Student: What is the target?

Tutor: A PqqD family protein from Paenibacillus, or possibly one domain of it. The site combines helical surface with nearby strands and loops.

Student: The target sequence is: MMYKLNARDFGWNKIDEDFVVFTMTDEKYHVFNETAKDLFEFIHVHEGCSIDDINNYFKQNYEIENQEQLSQDIKILLEQMQQIGMLYEIS

The starting nanobody, numbered sequentially along its chain, is: QVQLVESGGGSVQAGGSLRLSCAASGSTTRLYNYGWFRQAPGKEREGVAALQSIASIRYYADSVKGRFTVSLDNAKNTVYLQMNSLKPEDTALYYCAADTNPLVNAFYPSTMEYWGQGTQVTVSA

Predicted complex (target, then binder):
């Protein structure tokens, strides 16, 4: 399962220390938390990636005490990014 | 629909401690963010502490780091703010807030969907 960004449907900018995203689908500004920012940047840099690629990245870059909970957290973030129109899923 | 009710405010001498509670009720299963905010007279509302259930991240204002601790009891749907070594400048109306968007930084008041009525904390010299 692959995730790709809907690059035409949102914009982003770093303002001071904040990572700000504007989504066209709901016309809202979002100040992303660090985890959402890291996930976005990973998908952006790799021009799309699988759920396994994302899970492996987070295992290497976060202190993980519960691997199952991390995978569930990542899935929640991806679903919300999809809900606000930032990415789409390719099977 | 979510309701938040704060309790635990009061008056204390400098150096003292208080524990604020915020009980959440209603449709609470998708609350991913909790925040404590405060507003002193003549000042803008500011973030004090936030807890994001995604990756279990906690944030604190620089002025309260090492003195305040935010925590969540999932069984009771209650978020706490333990305030130690209180100073007169901590005097303010303290608000609990919650939100359902797992992507956002819970430290900013503009991102929060649900708010409590506030509880007063007064710290005397």
């Amino acid at each position: 399962m692959m995730y790709k960004l809907n690059a035409r449907d949102f914009g982003w900018n770093k303002i001071d220390e904040d990572f700000v995203v504007f989504t066209m689908t709901d016309e809202k500004y979002h100040v992303f938390n660090e985890t959402a920012k890291d996930l976005f940047e990973f998908i952006h840099v790799h021009e799309g990636c699988s759920i396994d690629d994302i899970n492996n990245y987070f295992k290497q870059n976060y202190e993980i005490e519960n691997q199952e909970q991390l995978s569930q957290d990542i899935k929640i973030l991806l679903e919300q990014m999809q809900q606000i129109g930032m990415l789409y899923e390719i099977s | 629909q979510v309701q938040l009710v704060e309790s635990g405010g009061g008056s204390v001498q400098a150096g003292g401690s208080l524990r604020l509670s915020c009980a959440a009720s209603g449709s609470t299963t998708r609350l991913y963010n909790y925040g404590w905010f405060r507003q002193a007279p003549g000042k803008e509302r500011e973030g004090v502490a936030a807890l994001q259930s995604i990756a279990s991240i906690r944030y604190y204002a620089d002025s309260v780091k090492g003195r305040f601790t935010v925590s969540l009891d999932n069984a009771k749907n209650t978020v706490y703010l333990q305030m130690n070594s209180l100073k007169p400048e901590d005097t303010a109306l303290y608000y609990c807030a919650a939100d359902t968007n797992p992507l956002v930084n819970a430290f900013y008041p503009s991102t929060m969907e649900y708010w409590g009525q506030g509880t007063q904390v007064t710290v005397s010299a």

Tutor: Every structure and binding outcome here is computed rather than measured. Each variant is compared with the parent, the best design so far.

Student: Is Y32Q, in CDR1, predicted to improve on the parent?

Tutor: No, it is a large step backward. The binder's Tyr32 rests against the target's Ile76, and with glutamine no reliable complex emerges. A flexible polar chain probably covers isoleucine less well than a ring.

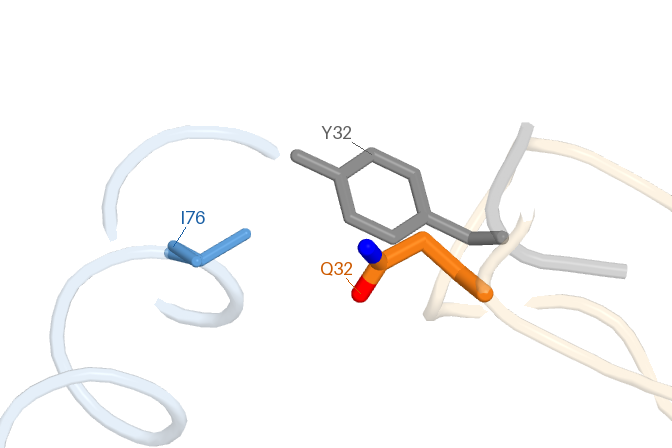
Y32Q beside target Ile76, with the old side chain gray, the new one orange and target residues blue. In every panel, a dashed line is a polar contact in that particular model; the description keeps to bonds found in a majority of the models.

Student: If I54V were made in CDR2, would predicted binding suffer?

Tutor: No, it holds about steady. Valine, one carbon shorter, loses the target's Thr35 but still meets Asp73, Ile76 and Leu77. The parent stays.

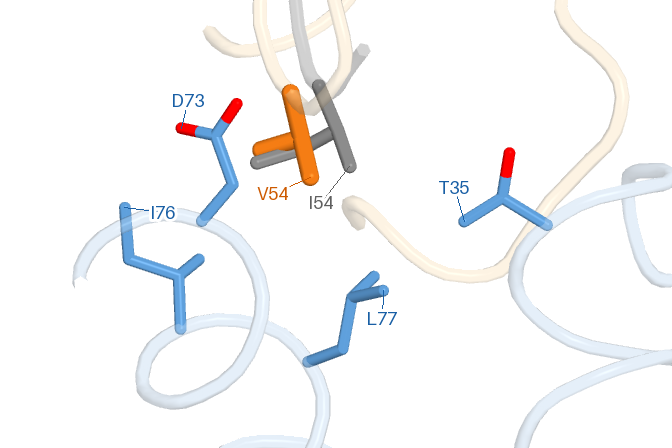
I54V with target Thr35, Asp73, Ile76 and Leu77.

Student: How would you categorise Y32L's expected effect on affinity?

Tutor: Affinity-reducing. Leucine only grazes the target's Ile76, and a new contact between binder Asn105 and target Asn33 does not compensate. Being nonpolar seems insufficient without tyrosine's reach or flat face.

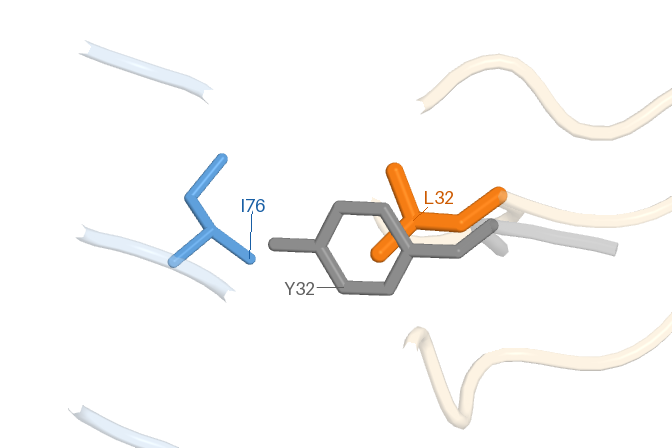
Y32L beside target Ile76.

Student: Does L103I, in CDR3, improve modelled recognition?

Tutor: No, recognition worsens. The binder's Leu103 nestles among target Phe32, Ala36, Leu77, Gln80, Met81 and Ile84. Isoleucine keeps the backbone hydrogen bond to Asn33 but loses Leu77, Met81 and Ile84, perhaps because it branches nearer the backbone. Contacts also shift in CDR1 and CDR2.

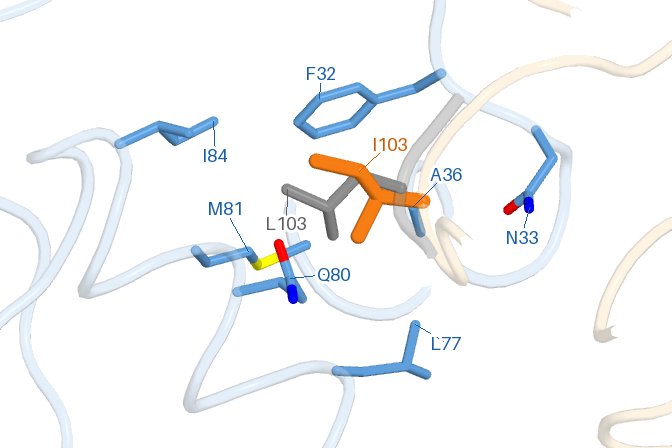
L103I among target Phe32, Ala36, Leu77, Met81 and Ile84.

Student: Is L103Y predicted to beat the parent?

Tutor: No, they are roughly equal. Tyrosine gives up target Ala36, Leu77 and Met81 but keeps Ile84 and reaches His30, which may compensate. Binder Arg30 gains a salt bridge to target Asp73, though that also appears with isoleucine. Leu103 stays.

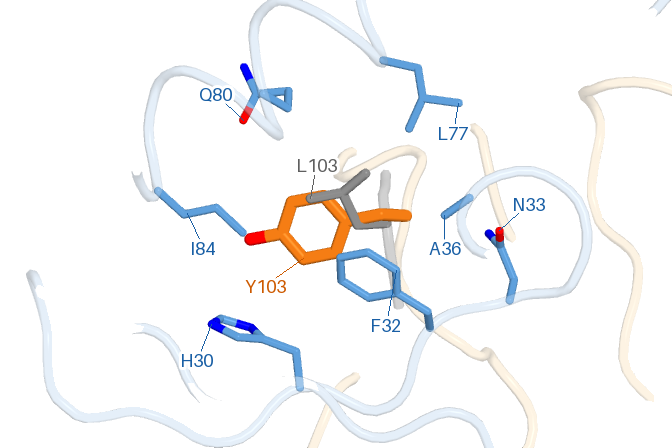
L103Y with target His30, Phe32, Gln80 and Ile84.

Student: With R30N, I54L and N105M together, would modelled binding suffer?

Tutor: Yes, severely, leaving no dependable pose. In the parent, Arg30 skims target Gln80, Ile54 lies against the helix bearing Ile76, and Asn105 pairs backbones with target Val31. No single replacement can be blamed.

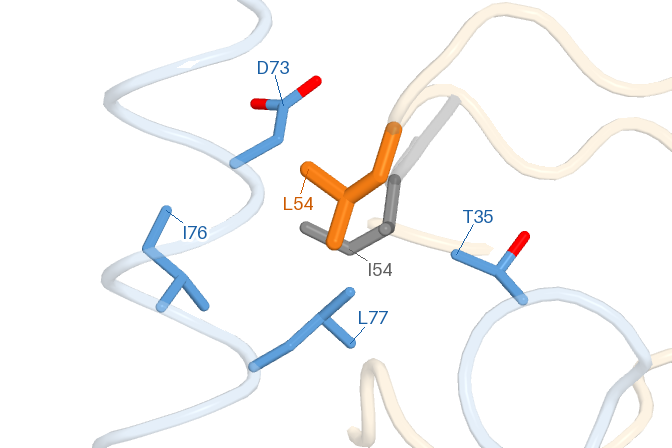
I54L with target Thr35, Asp73, Ile76 and Leu77.

Student: Which affinity category is predicted for Y108R, in CDR3?

Tutor: Affinity-enhancing. Tyrosine hydrogen-bonds to target Asp18 and leans on it and Val31. Arginine trades these contacts for a salt bridge with Asp18, suggesting that opposite charge suits this spot. This becomes the parent.

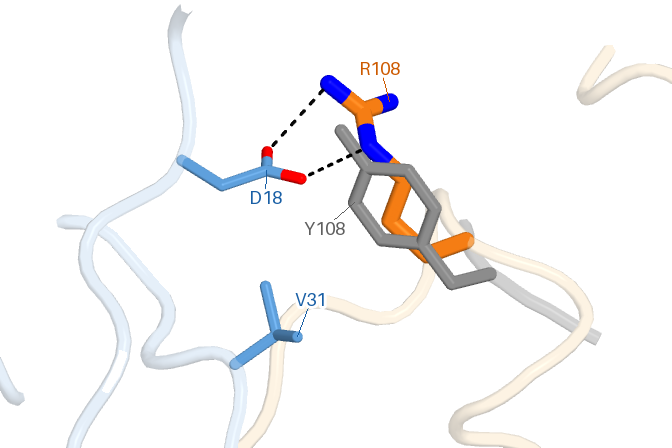
Y108R with target Asp18 and Val31.

Student: Do Y59W, P102V and L103A confer better predicted recognition?

Tutor: No, it worsens greatly, with no convincing complex. Binder Tyr59 is peripheral, but Pro102 touches target Ile76 and Gln80, and alanine would leave Leu103's nonpolar pocket largely empty. Either loss might matter.

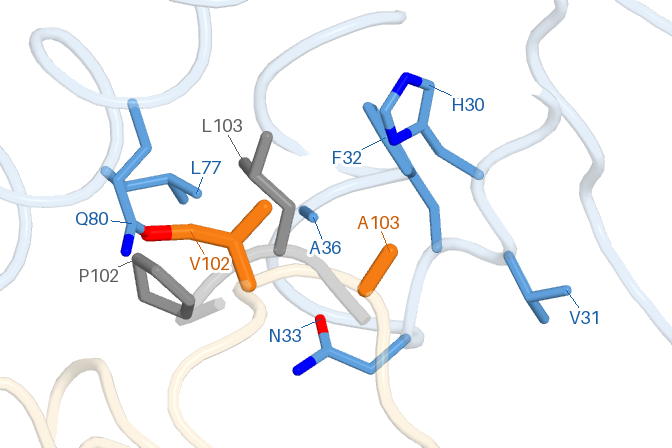
L103A and P102V near target Phe32, Asn33, Leu77 and Gln80.

Student: Is R108E expected to be an improvement?

Tutor: No, a step backward. The salt bridge gives way to a negative charge beside the target's negative Asp18. Arginine above tyrosine and glutamate below arginine fit an electrostatic explanation.

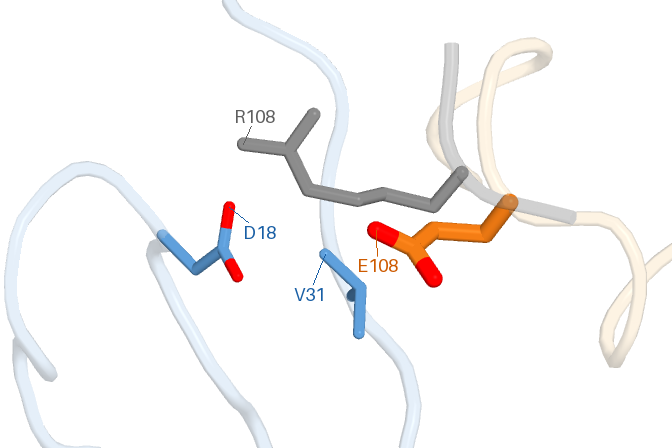
R108E with target Asp18 and Val31.

Student: Would I57R, in CDR2, hurt predicted binding?

Tutor: No, binding actually improves, making this the parent. Isoleucine only brushes target Thr35, and arginine has no consistent partner, so the contacts do not explain the gain.

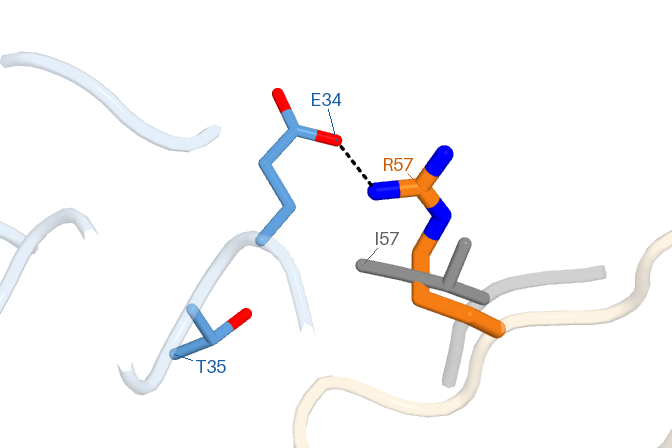
I57R near target Glu34 and Thr35.

Student: How do you categorise Y32S, R57K and L103P together?

Tutor: Strongly affinity-reducing in the prediction, with no trustworthy pose. Lysine keeps the charge, but serine removes the ring beside target Ile76, and proline lacks the backbone NH for hydrogen bonding near target Asn33. These remain suspects only.

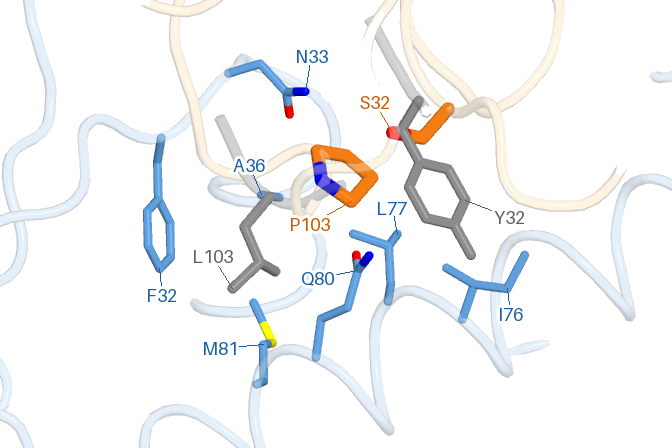
L103P and Y32S with target Phe32, Asn33, Ile76 and Leu77.

Student: Does P102R improve computed recognition?

Tutor: No, it worsens sharply, and no credible complex forms. Proline fits against target Ile76 and Gln80 while its backbone bonds to Asn33. Its compact ring probably also braces CDR3, which a long, flexible arginine would not.

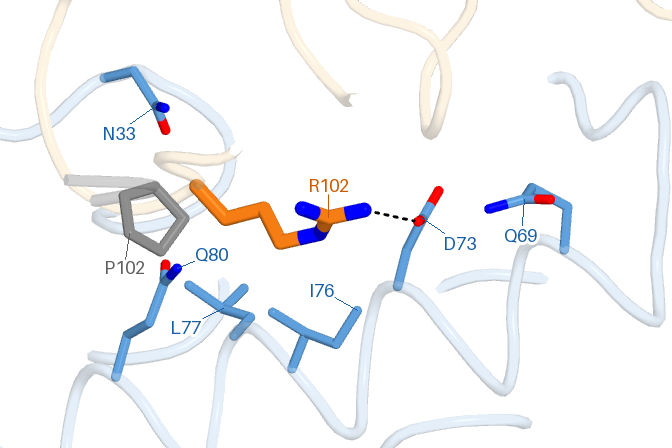
P102R with target Asn33, Asp73, Ile76 and Gln80.

Student: Are Y32H, N101L and N105S predicted to improve on the parent?

Tutor: No, they are a major step backward, without a reliable pose. They alter the binder's cover over target Ile76, a light touch on His30 and Gln80, and the residue paired with Val31. Their effects cannot be separated.

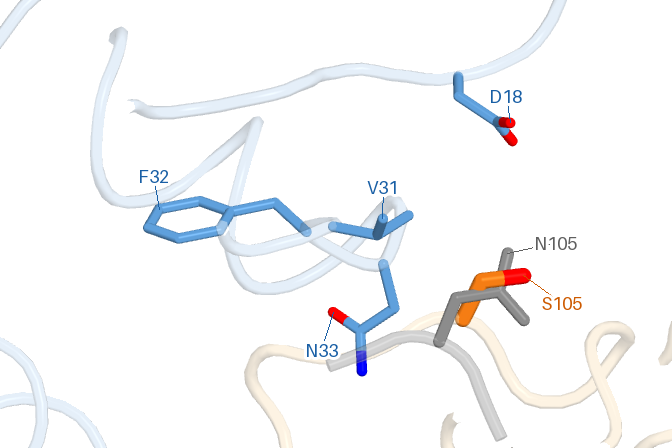
N105S near target Val31, Phe32 and Asn33.

Student: If I54V were made in the present parent, would modelled binding suffer?

Tutor: Yes, this time it does. Valine now loses target Ile76 as well as Thr35, keeping Asp73 and Leu77. That extra loss may be why a previously neutral replacement costs something here.

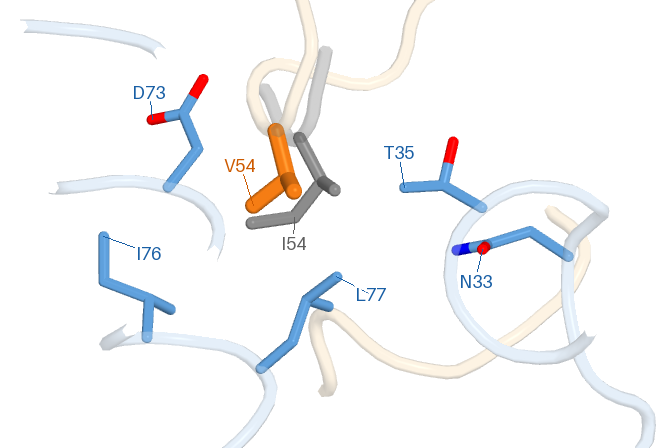
I54V among target Thr35, Asp73, Ile76 and Leu77.

Student: What affinity category is expected for Y32H, N101D and L103H?

Tutor: Strongly affinity-reducing, with no dependable placement. More polar histidines replace the side chains meeting target Ile76 and the pocket around Leu77, while aspartate adds charge nearby. Poorer nonpolar packing is plausible, but unproven.

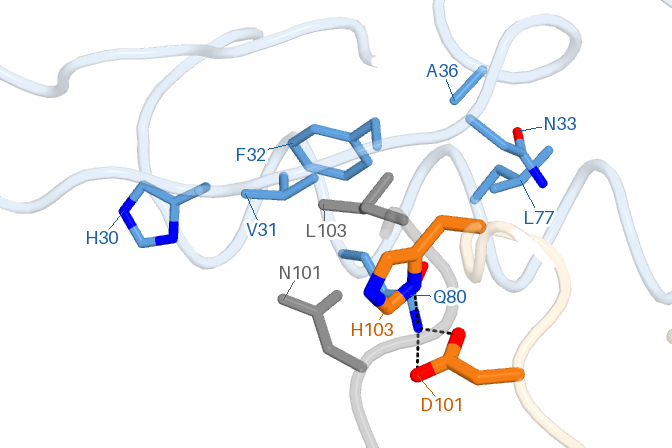
L103H and N101D with target His30, Phe32, Leu77 and Gln80.

Student: Do R30G, S53L and A55L confer improved modelled recognition?

Tutor: Yes, recognition improves, and all are carried forward. Like alanine, binder Leu55 touches target Tyr62 and bonds through its backbone to Asp73, but its side chain also reaches Thr35, Phe58, Leu70 and Asp73. Binder Gly30 has no steady partner, Leu53 merely skims Asp73, and Ile54 loses Thr35. Filling the largely nonpolar patch is the likeliest cause, though no variant isolates it.

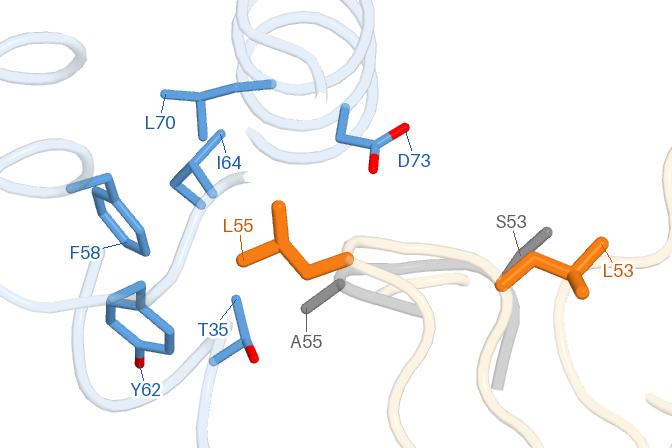
A55L and S53L with target Thr35, Phe58, Tyr62, Leu70 and Asp73.

Student: Is the variant with Y32T, R57A and P102E a predicted improvement?

Tutor: No, a large step backward. Binder Thr32 loses target Ile76, Ala57 loses the Tyr62 contact that arginine makes in this parent, and Leu55 slips off Leu70. Glu102 keeps proline's contacts and adds a backbone hydrogen bond to Gln80, which does not rescue the combination.

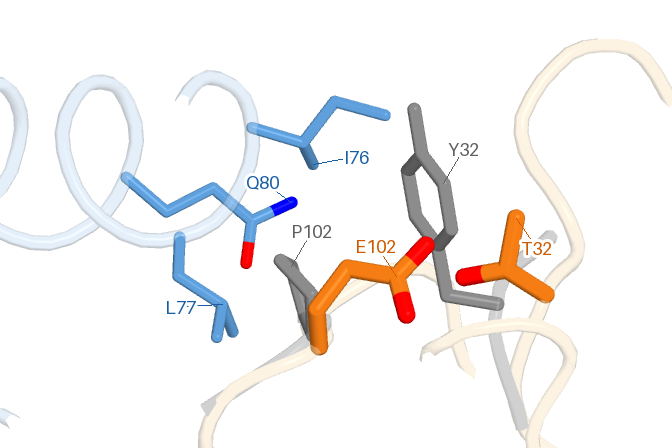
P102E and Y32T with target Ile76, Leu77 and Gln80.

Student: With L103K, R108D and T111M, would predicted binding suffer?

Tutor: Yes, badly, and no pose is convincing. Lysine would bring charge into the nonpolar pocket, aspartate would face target Asp18, and methionine replaces a threonine touching target Val31. Any could contribute.

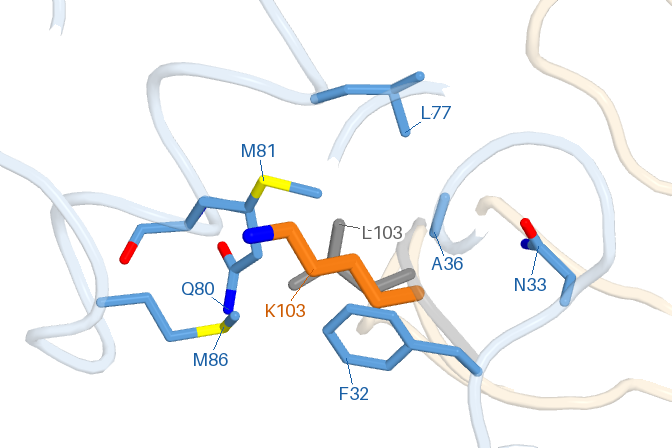
L103K laid onto the parent's pose, among target Phe32, Ala36, Leu77 and Met81.

Student: Which design is best overall?

Tutor: The one carrying R30G, S53L, A55L, I57R and Y108R. It is predicted to bind far better than the start, with a confidently modelled interface.

Its sequence is: QVQLVESGGGSVQAGGSLRLSCAASGSTTGLYNYGWFRQAPGKEREGVAALQLILSRRYYADSVKGRFTVSLDNAKNTVYLQMNSLKPEDTALYYCAADTNPLVNAFRPSTMEYWGQGTQVTVSA

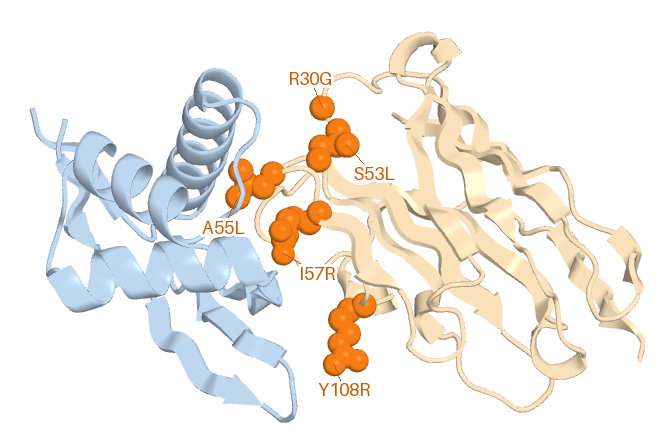
The final complex, with the target pale blue, the binder pale orange and side chains differing from the start as orange spheres.

Student: What does this target want from a binder?

Tutor: The predictions favor CDR3 backbone hydrogen bonds to target Val31 and Asn33, supported by nonpolar packing. On the binder, that means Tyr32, Ile54 and Pro102 around target Ile76, and Leu103 in the pocket by Phe32, Leu77 and Met81, where tyrosine is also tolerated. They favor positive Arg108 opposite target Asp18, Arg57 for unclear reasons, and probably Leu55 against target Phe58, Tyr62 and Leu70.

They disfavor smaller replacements for binder Tyr32, isoleucine at 103, arginine at 102, negative charge at 108 and, in the later background, valine at 54. Small, charged or more polar residues at 103 also look risky, though they appear only in combinations.